# Substitutions in a minibinder against a 2Fe-2S ferredoxin

The binder covers a surface of a Pseudomonadota 2Fe-2S ferredoxin made up of a cysteine-rich stretch, a helix bearing both acidic and hydrophobic side chains, and the C-terminal tail. It is a 78-residue minibinder that meets this surface mainly with its second and fourth helices. All structures and binding outcomes here come from computation, and none from experiment.

Target sequence: MPVIHVTNRKGVSSTLEAEVGVPLMEALREHGDVEALCGGNCACATCHVHIDERWIERVGSAGPDEMTLLDYSMEKRPTSRLSCQVQMVEAFDGLQLHIAASEG

Starting binder sequence: DKHLKKKYKKEIRKLIKNANEGNYLKVKIKIIKIAKEYKKQGGDLDDLIEALKELYETETNVEKKYVIKNLIRILSRI

The two are predicted to dock like this:
Amino acid sequence: MPVIHVTNRKGVSSTLEAEVGVPLMEALREHGDVEALCGGNCACATCHVHIDERWIERVGSAGPDEMTLLDYSMEKRPTSRLSCQVQMVEAFDGLQLHIAASEG
Amino acid sequence: DKHLKKKYKKEIRKLIKNANEGNYLKVKIKIIKIAKEYKKQGGDLDDLIEALKELYETETNVEKKYVIKNLIRILSRI
Repeated sequence: MPVIHVTNRKGVSSTLEAEVGVPLMEALREHGDVEALCGGNCACATCHVHIDERWIERVGSAGPDEMTLLDYSMEKRPTSRLSCQVQMVEAFDGLQLHIAASEG
Repeated sequence: DKHLKKKYKKEIRKLIKNANEGNYLKVKIKIIKIAKEYKKQGGDLDDLIEALKELYETETNVEKKYVIKNLIRILSRI
């Protein structure tokens, strides 16, 4: 199972295991000791993550619909993704990301 | 225009009613497009925000409430 390195909104880092073939958001939701995620399919701010700069090319770019939603975020960065739109694959073992600040 | 306002509010209510975990992204994108078109036709986005706030008040599904809240925030920035 891929291991993901997550830094929360307070700067605290942890690791979690992710199931291949499910969205990154589901791994983040299940891990419990990061901020509780209440959305699905782009429903809330906790879906927004900043992919580590070294990983963004491997993870890939946001599609047009995802980008449209990200464009209205005050926390948008070049590394922004909505975690519900990132499918986990084995190649993402060691993935590093930061949970974006809450926008409500 | 009263007819324009009623039409657009009705469409937003229909989209939210049919929204679920399988289509939230597409619903949000469509509502954003509808809001932009309403504004382009001279509509006041506060009309649509009012409709969303009413839906928020009566919605019992926690996830859908957050979708509606996020849409209110987005429309406020258009």

Every substitution is in the binder. Each design is made from, and compared with, the baseline, which is the best design up to that point and begins as the starting binder.

Design 1. Arg77Phe is predicted to bind more weakly. In the baseline, Arg77 on the binder's helix 4 hydrogen-bonds to the backbone of target Tyr72, lies against target Met74 and forms a salt bridge with target Glu103. A phenyl ring can supply neither polar interaction, which may explain the loss, though the new complex is too uncertain to inspect.

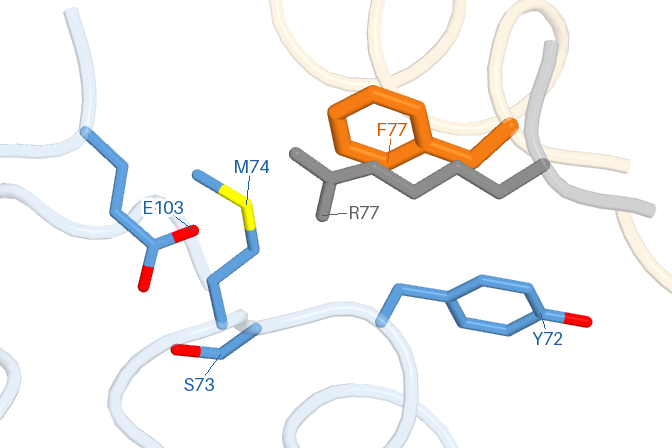
Arg77Phe beside target Tyr72, Met74 and Glu103, with the old side chain in gray, the new one in orange and target residues in blue. Only one of the repeated predictions is pictured each time, with dashes for its possible hydrogen bonds; only those that persist from model to model count as bonds in the text.

Design 2. Glu63Lys + Arg73Phe is predicted to destabilize the complex. Both positions are on helix 4, where Glu63 rests against target Gly39 and Arg73 touches target Glu103 and hydrogen-bonds to its backbone. One substitution reverses a charge and the other removes a hydrogen-bond donor. With no reliable placement of the binder, their effects cannot be separated.

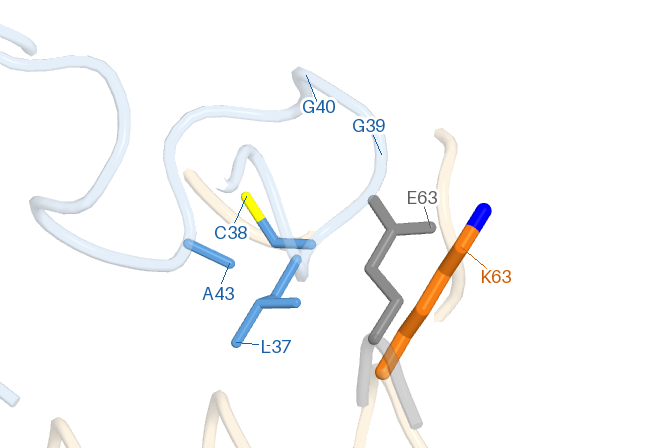
Glu63Lys with target Cys38, Gly39, Gly40 and Ala43.

Design 3. With Glu63Pro + Arg77Leu, predicted binding is weaker. Leucine cannot reproduce the polar links from binder Arg77 to target Tyr72 and Glu103, and proline constrains the backbone of helix 4 where it meets target Gly39. Either could be responsible, and the model gives no dependable arrangement of the two proteins.

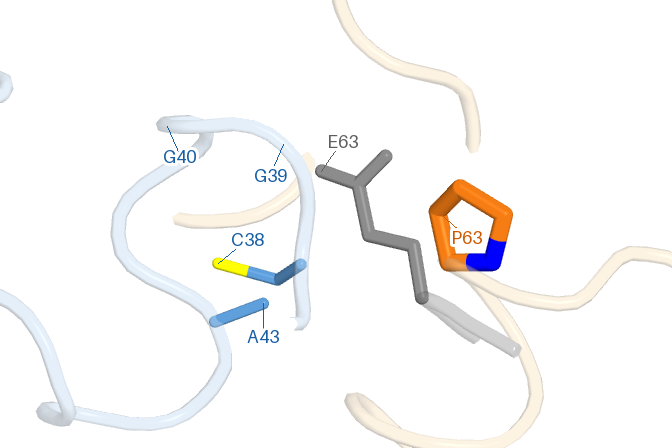
Glu63Pro with target Cys38, Gly39, Gly40 and Ala43.

Design 4. Lys36Asp is predicted to bind more weakly. Lys36 extends from the binder's helix 2 to hydrogen-bond with target Tyr72. Aspartate is much shorter and may fail to span the gap, but it also reverses the charge, and the modelled complex is too uncertain to show which matters.

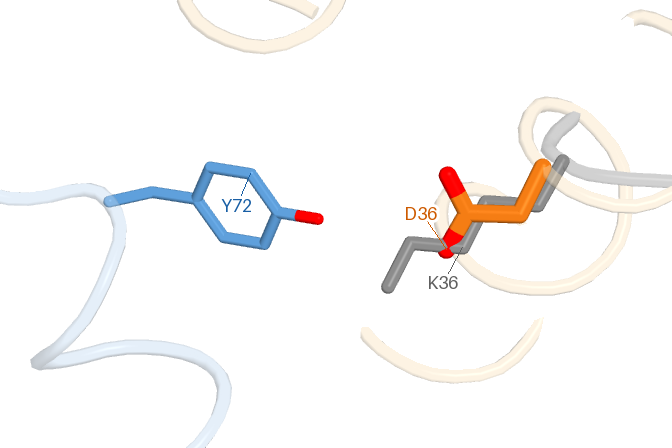
Lys36Asp with target Tyr72.

Design 5. Arg77Asn + Ile78Pro is predicted to destabilize the complex. These residues end the binder, and both contact target Tyr72 in the baseline. Asparagine is polar but lacks arginine's reach and its charge toward target Glu103, while proline replaces a branched hydrophobic side chain with a rigid ring. The binder's position becomes uncertain, and neither substitution can be singled out.

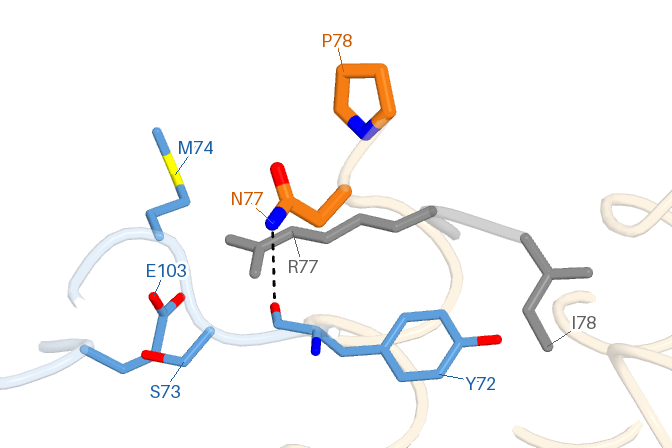
Arg77Asn + Ile78Pro with target Tyr72, Met74 and Glu103.

Design 6. Ile32Pro weakens predicted binding. Binder Ile32 sits within helix 2 and leans on target Tyr72. Proline has no backbone amide hydrogen to give to a helix, so distortion of helix 2 is a likely cause, although there is no trustworthy structure to confirm it.

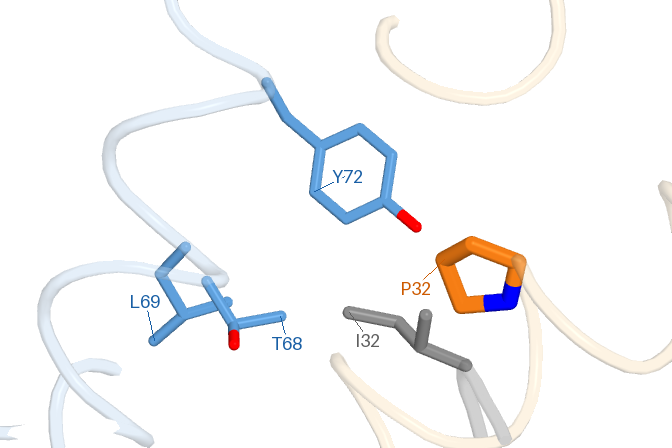
Ile32Pro with target Thr68, Leu69 and Tyr72.

Design 7. Glu21Lys is predicted to bind more weakly. Glu21 lies in the binder loop before helix 2 and makes a backbone hydrogen bond to target Asn41. Such a bond need not depend on the binder's side chain, so it does not readily explain the result. The charge reversal may matter, but the new binding geometry is unresolved.

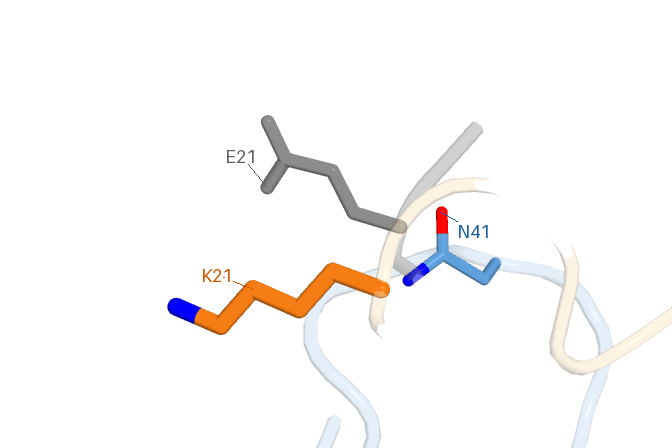
Glu21Lys with target Asn41.

Design 8. Ile29Val is predicted to stabilize the complex. Ile29, on the binder's helix 2, lies against target Asp65, Thr68 and Leu69. Valine, smaller by one carbon, keeps Asp65 and Thr68 and lets go of Leu69. Meanwhile binder Tyr24 gains contact with target Ala43, and binder Ile32 with target Thr68, suggesting that less bulk lets the helix settle better. Val29 is carried into the new baseline.

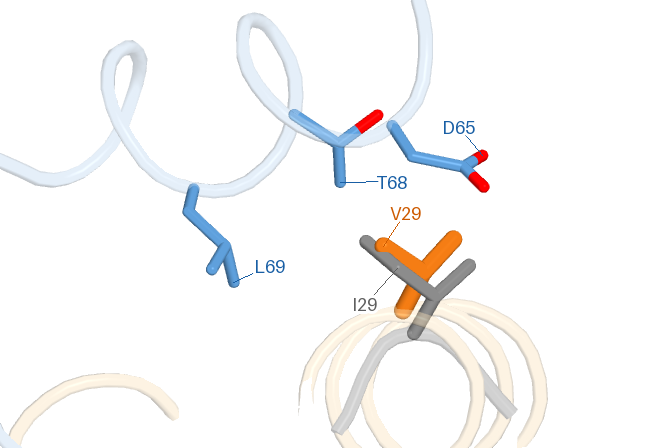
Ile29Val with target Asp65, Thr68 and Leu69.

Design 9. Val29Thr + Ile78Leu is predicted to bind much more weakly. Threonine resembles valine in shape but puts a hydroxyl where the binder presses on target Asp65 and Thr68. Leucine moves the branch point of the side chain that rests on target Tyr72. Although both changes are modest, the model can no longer place the binder with confidence, and the cost could come from either.

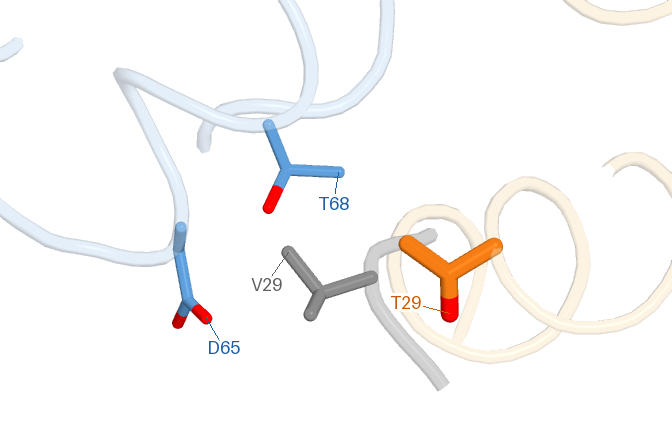
Val29Thr with target Asp65 and Thr68.

Design 10. Tyr24Leu + Ile78Gln is predicted to destabilize the complex greatly. On helix 2, Leu24 keeps the tyrosine's contact with target Asn41 but not with Ala43, while Gln78 still touches target Tyr72. Binder Glu63 picks up target Asn41. However, binder Ile32 loses target Thr68, binder Tyr66 loses target Cys44, and a backbone hydrogen bond between binder Val67 and target Ala43 disappears. The hold on the cysteine-rich stretch seems to loosen, though neither substitution is tested alone.

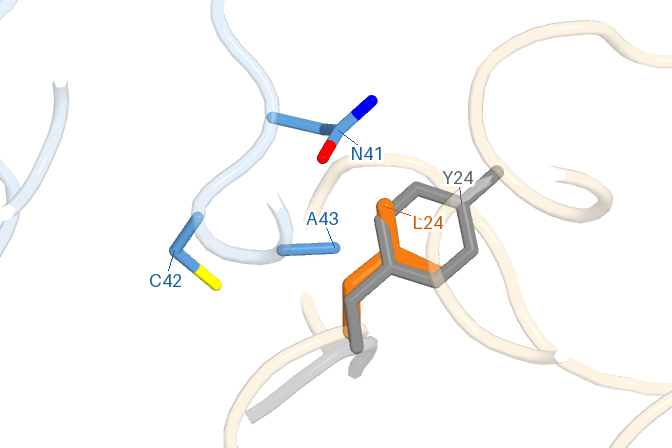
Tyr24Leu with target Asn41, Cys42 and Ala43.

Design 11. Leu25Phe is predicted to bind more weakly. Leu25, on helix 2, contacts target Cys42, Asp65, Leu69 and Gln85, and the larger ring adds target Glu66 and Leu82. Binder Ile32 gains target Leu69, and binder Lys33 forms a salt bridge with target Asp65. Against this, binder Tyr24, Ile32 and Tyr66 lose target Ala43, Tyr72 and Cys44, respectively. A fuller fit at one position appears to be paid for elsewhere.

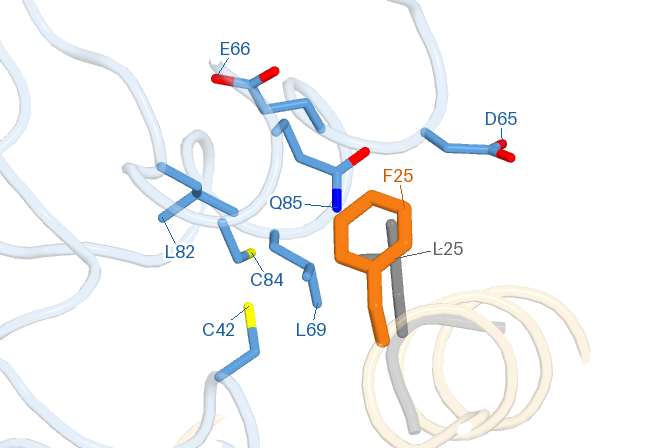
Leu25Phe with target Cys42, Asp65, Glu66, Leu69, Leu82 and Gln85.

Design 12. Arg77Glu is predicted to destabilize the complex. Glutamate only grazes target Tyr72, giving up arginine's backbone hydrogen bond there, its contact with target Met74 and its salt bridge to target Glu103. Binder Arg73 also loses its hydrogen bond to the Glu103 backbone. An acid is probably a poor partner for the target's acidic tail.

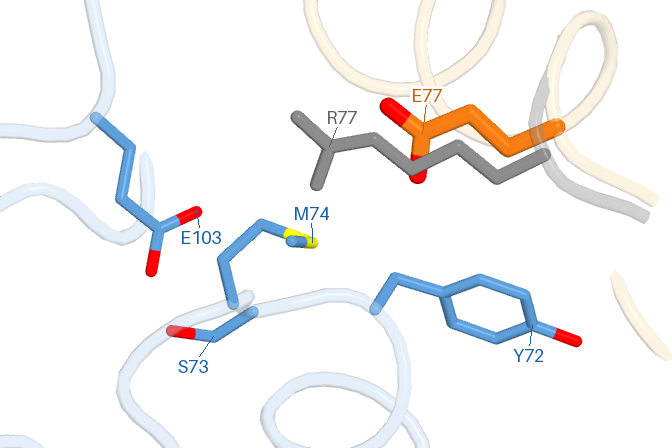
Arg77Glu with target Tyr72, Met74 and Glu103.

Design 13. Leu25Phe + Lys36Glu is predicted to bind more tightly. Phe25 keeps target Asp65, Leu69 and Gln85, gives up Cys42 and adds Glu66, Leu82 and Cys84. Glu36 hydrogen-bonds to target Tyr72 as lysine does, with less packing. Binder Ile32 gains target Leu69 and binder Lys33 pairs with target Asp65, while binder Tyr24 loses target Asn41.

Only Glu36 distinguishes this design from design 11, so it helps when Phe25 is present, perhaps by letting binder Ile32 stay on target Tyr72. Its value without Phe25 is untested. Both substitutions join Val29 in the baseline.

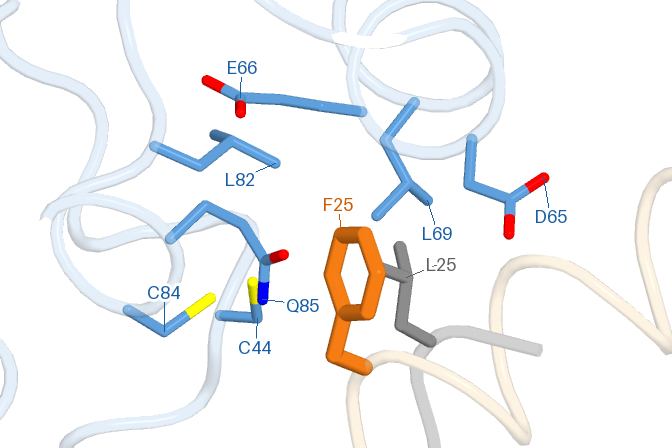
Leu25Phe with target Asp65, Glu66, Leu69, Leu82, Cys84 and Gln85.

Design 14. Val29Ile, a return to the starting residue, weakens predicted binding. In this background both side chains touch target Asp65, Thr68 and Leu69, so the difference lies elsewhere: binder Ile32 loses target Leu69 and Tyr72, and binder Arg77 loses its salt bridge to target Glu103. Consistent with design 8, the extra carbon seems to keep neighboring parts of the binder from seating well.

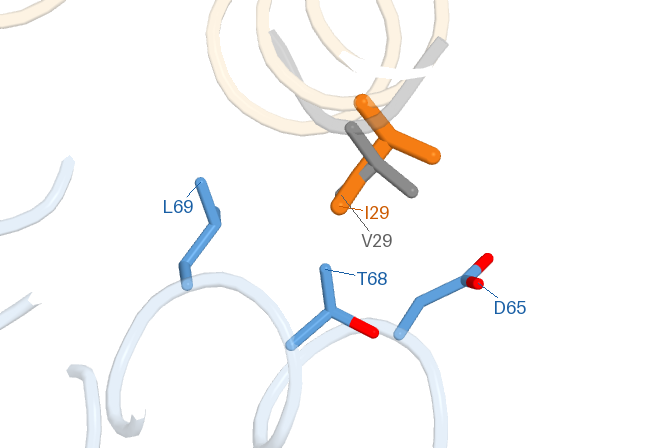
Val29Ile with target Asp65, Thr68 and Leu69.

Design 15. Arg77Pro is predicted to bind far more weakly. Proline makes no lasting contact with the target, so arginine's links to target Tyr72, Met74 and Glu103 all go. Binder Ile78 also comes off target Tyr72, and binder Ile32 off target Leu69. Beyond removing the long basic side chain, proline probably disturbs the end of helix 4.

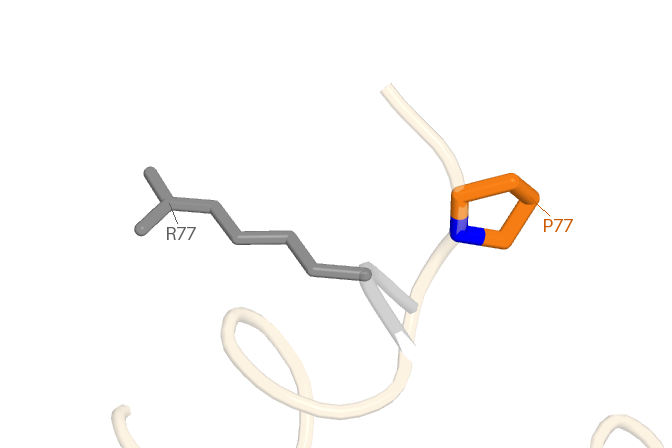
Arg77Pro, with the old binder laid onto the new pose and no target residue near enough to be drawn.

Design 16. Glu36Asp is predicted to destabilize the complex severely. The charge is unchanged, but the side chain is one methylene shorter, and its hydrogen bond to target Tyr72 is gone with no steady contact in its place. Binder Phe25 also loses target Leu82, and binder Ile32 loses target Leu69. Lysine and glutamate both make the bond, while aspartate fares worse here and in design 4, which points to reach as the main requirement.

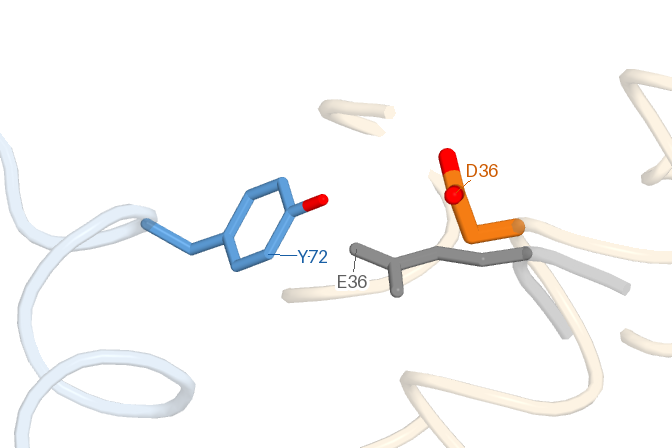
Glu36Asp with target Tyr72.

Design 17. For Arg73Glu + Arg77Glu, the prediction is weaker binding. Binder Arg73 only brushes target Glu103 and Gly104 in this baseline, and Glu73 makes no persistent contact. Glu77 is left with a marginal touch on target Tyr72 in place of arginine's hydrogen bond, packing and salt bridge. Arg77Glu is already unfavorable alone in design 12, so this result says little about position 73.

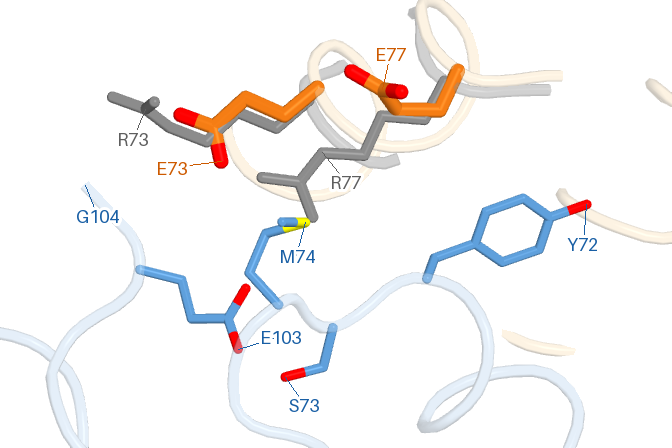
Arg73Glu + Arg77Glu with target Tyr72, Met74, Glu103 and Gly104.

Design 18. Ile32Val is predicted to stabilize the complex. Valine keeps isoleucine's contacts with target Thr68, Leu69 and Tyr72, and the adjacent binder Lys33 now also rests on Thr68. The contacts change too little to explain the gain fully, but a smaller side chain may again let helix 2 sit closer. Val32 is carried forward.

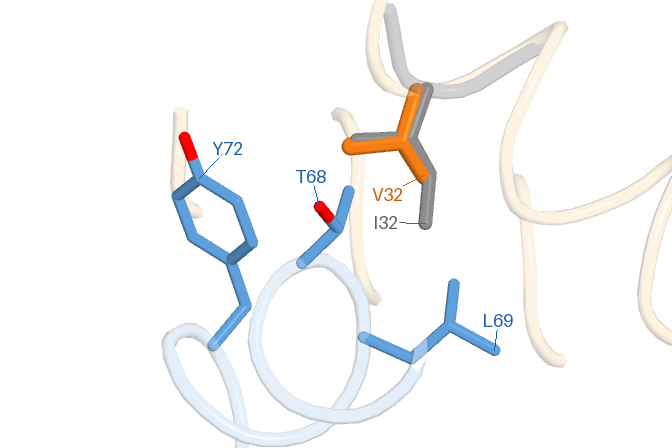
Ile32Val with target Thr68, Leu69 and Tyr72.

Design 18 is the best overall and differs from the starting binder by Leu25Phe + Ile29Val + Ile32Val + Lys36Glu, all on helix 2. It is predicted to bind much more tightly than the start, and its interface is modelled with confidence.

Final binder sequence: DKHLKKKYKKEIRKLIKNANEGNYFKVKVKIVKIAEEYKKQGGDLDDLIEALKELYETETNVEKKYVIKNLIRILSRI

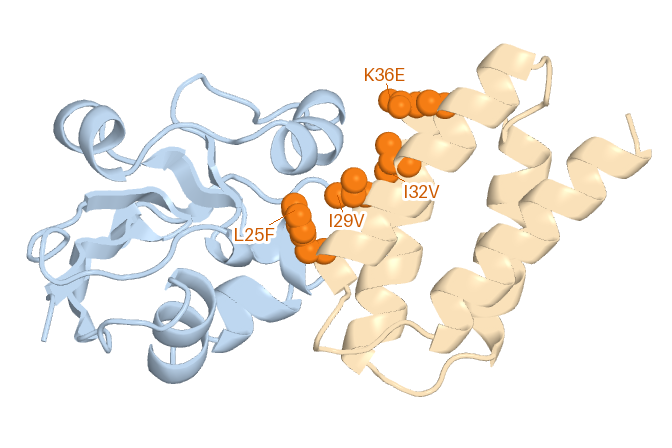
The final complex, with the target in pale blue, the binder in pale orange and the side chains that differ from the start as orange spheres.

The predictions favor a binder whose helix 2 fits closely along target Asp65, Thr68, Leu69 and Tyr72. Binder positions 29 and 32 suit a small branched hydrophobic side chain, with valine preferred to isoleucine. Phenylalanine at binder position 25 reaches toward target Leu82, Cys84 and Gln85, but is favored only together with Glu36. Binder position 36 needs a polar side chain long enough to hydrogen-bond with target Tyr72, and binder Lys33 adds a salt bridge to target Asp65.

On helix 4, the predictions favor arginine at binder position 77, which ties together target Tyr72, Met74 and Glu103 and outperforms every replacement tried. Binder Ile74 and Ile78 also flank target Tyr72. At the edges of the final model, binder Arg73 bonds to the backbone of target Glu103, binder Tyr66 covers target Cys38, Asn41 and Cys42, and binder Glu21 pairs with target Arg29. The changes to avoid, on these predictions, are proline in the contacting helices, aspartate at binder position 36, lysine at position 21 and any loss of Arg77.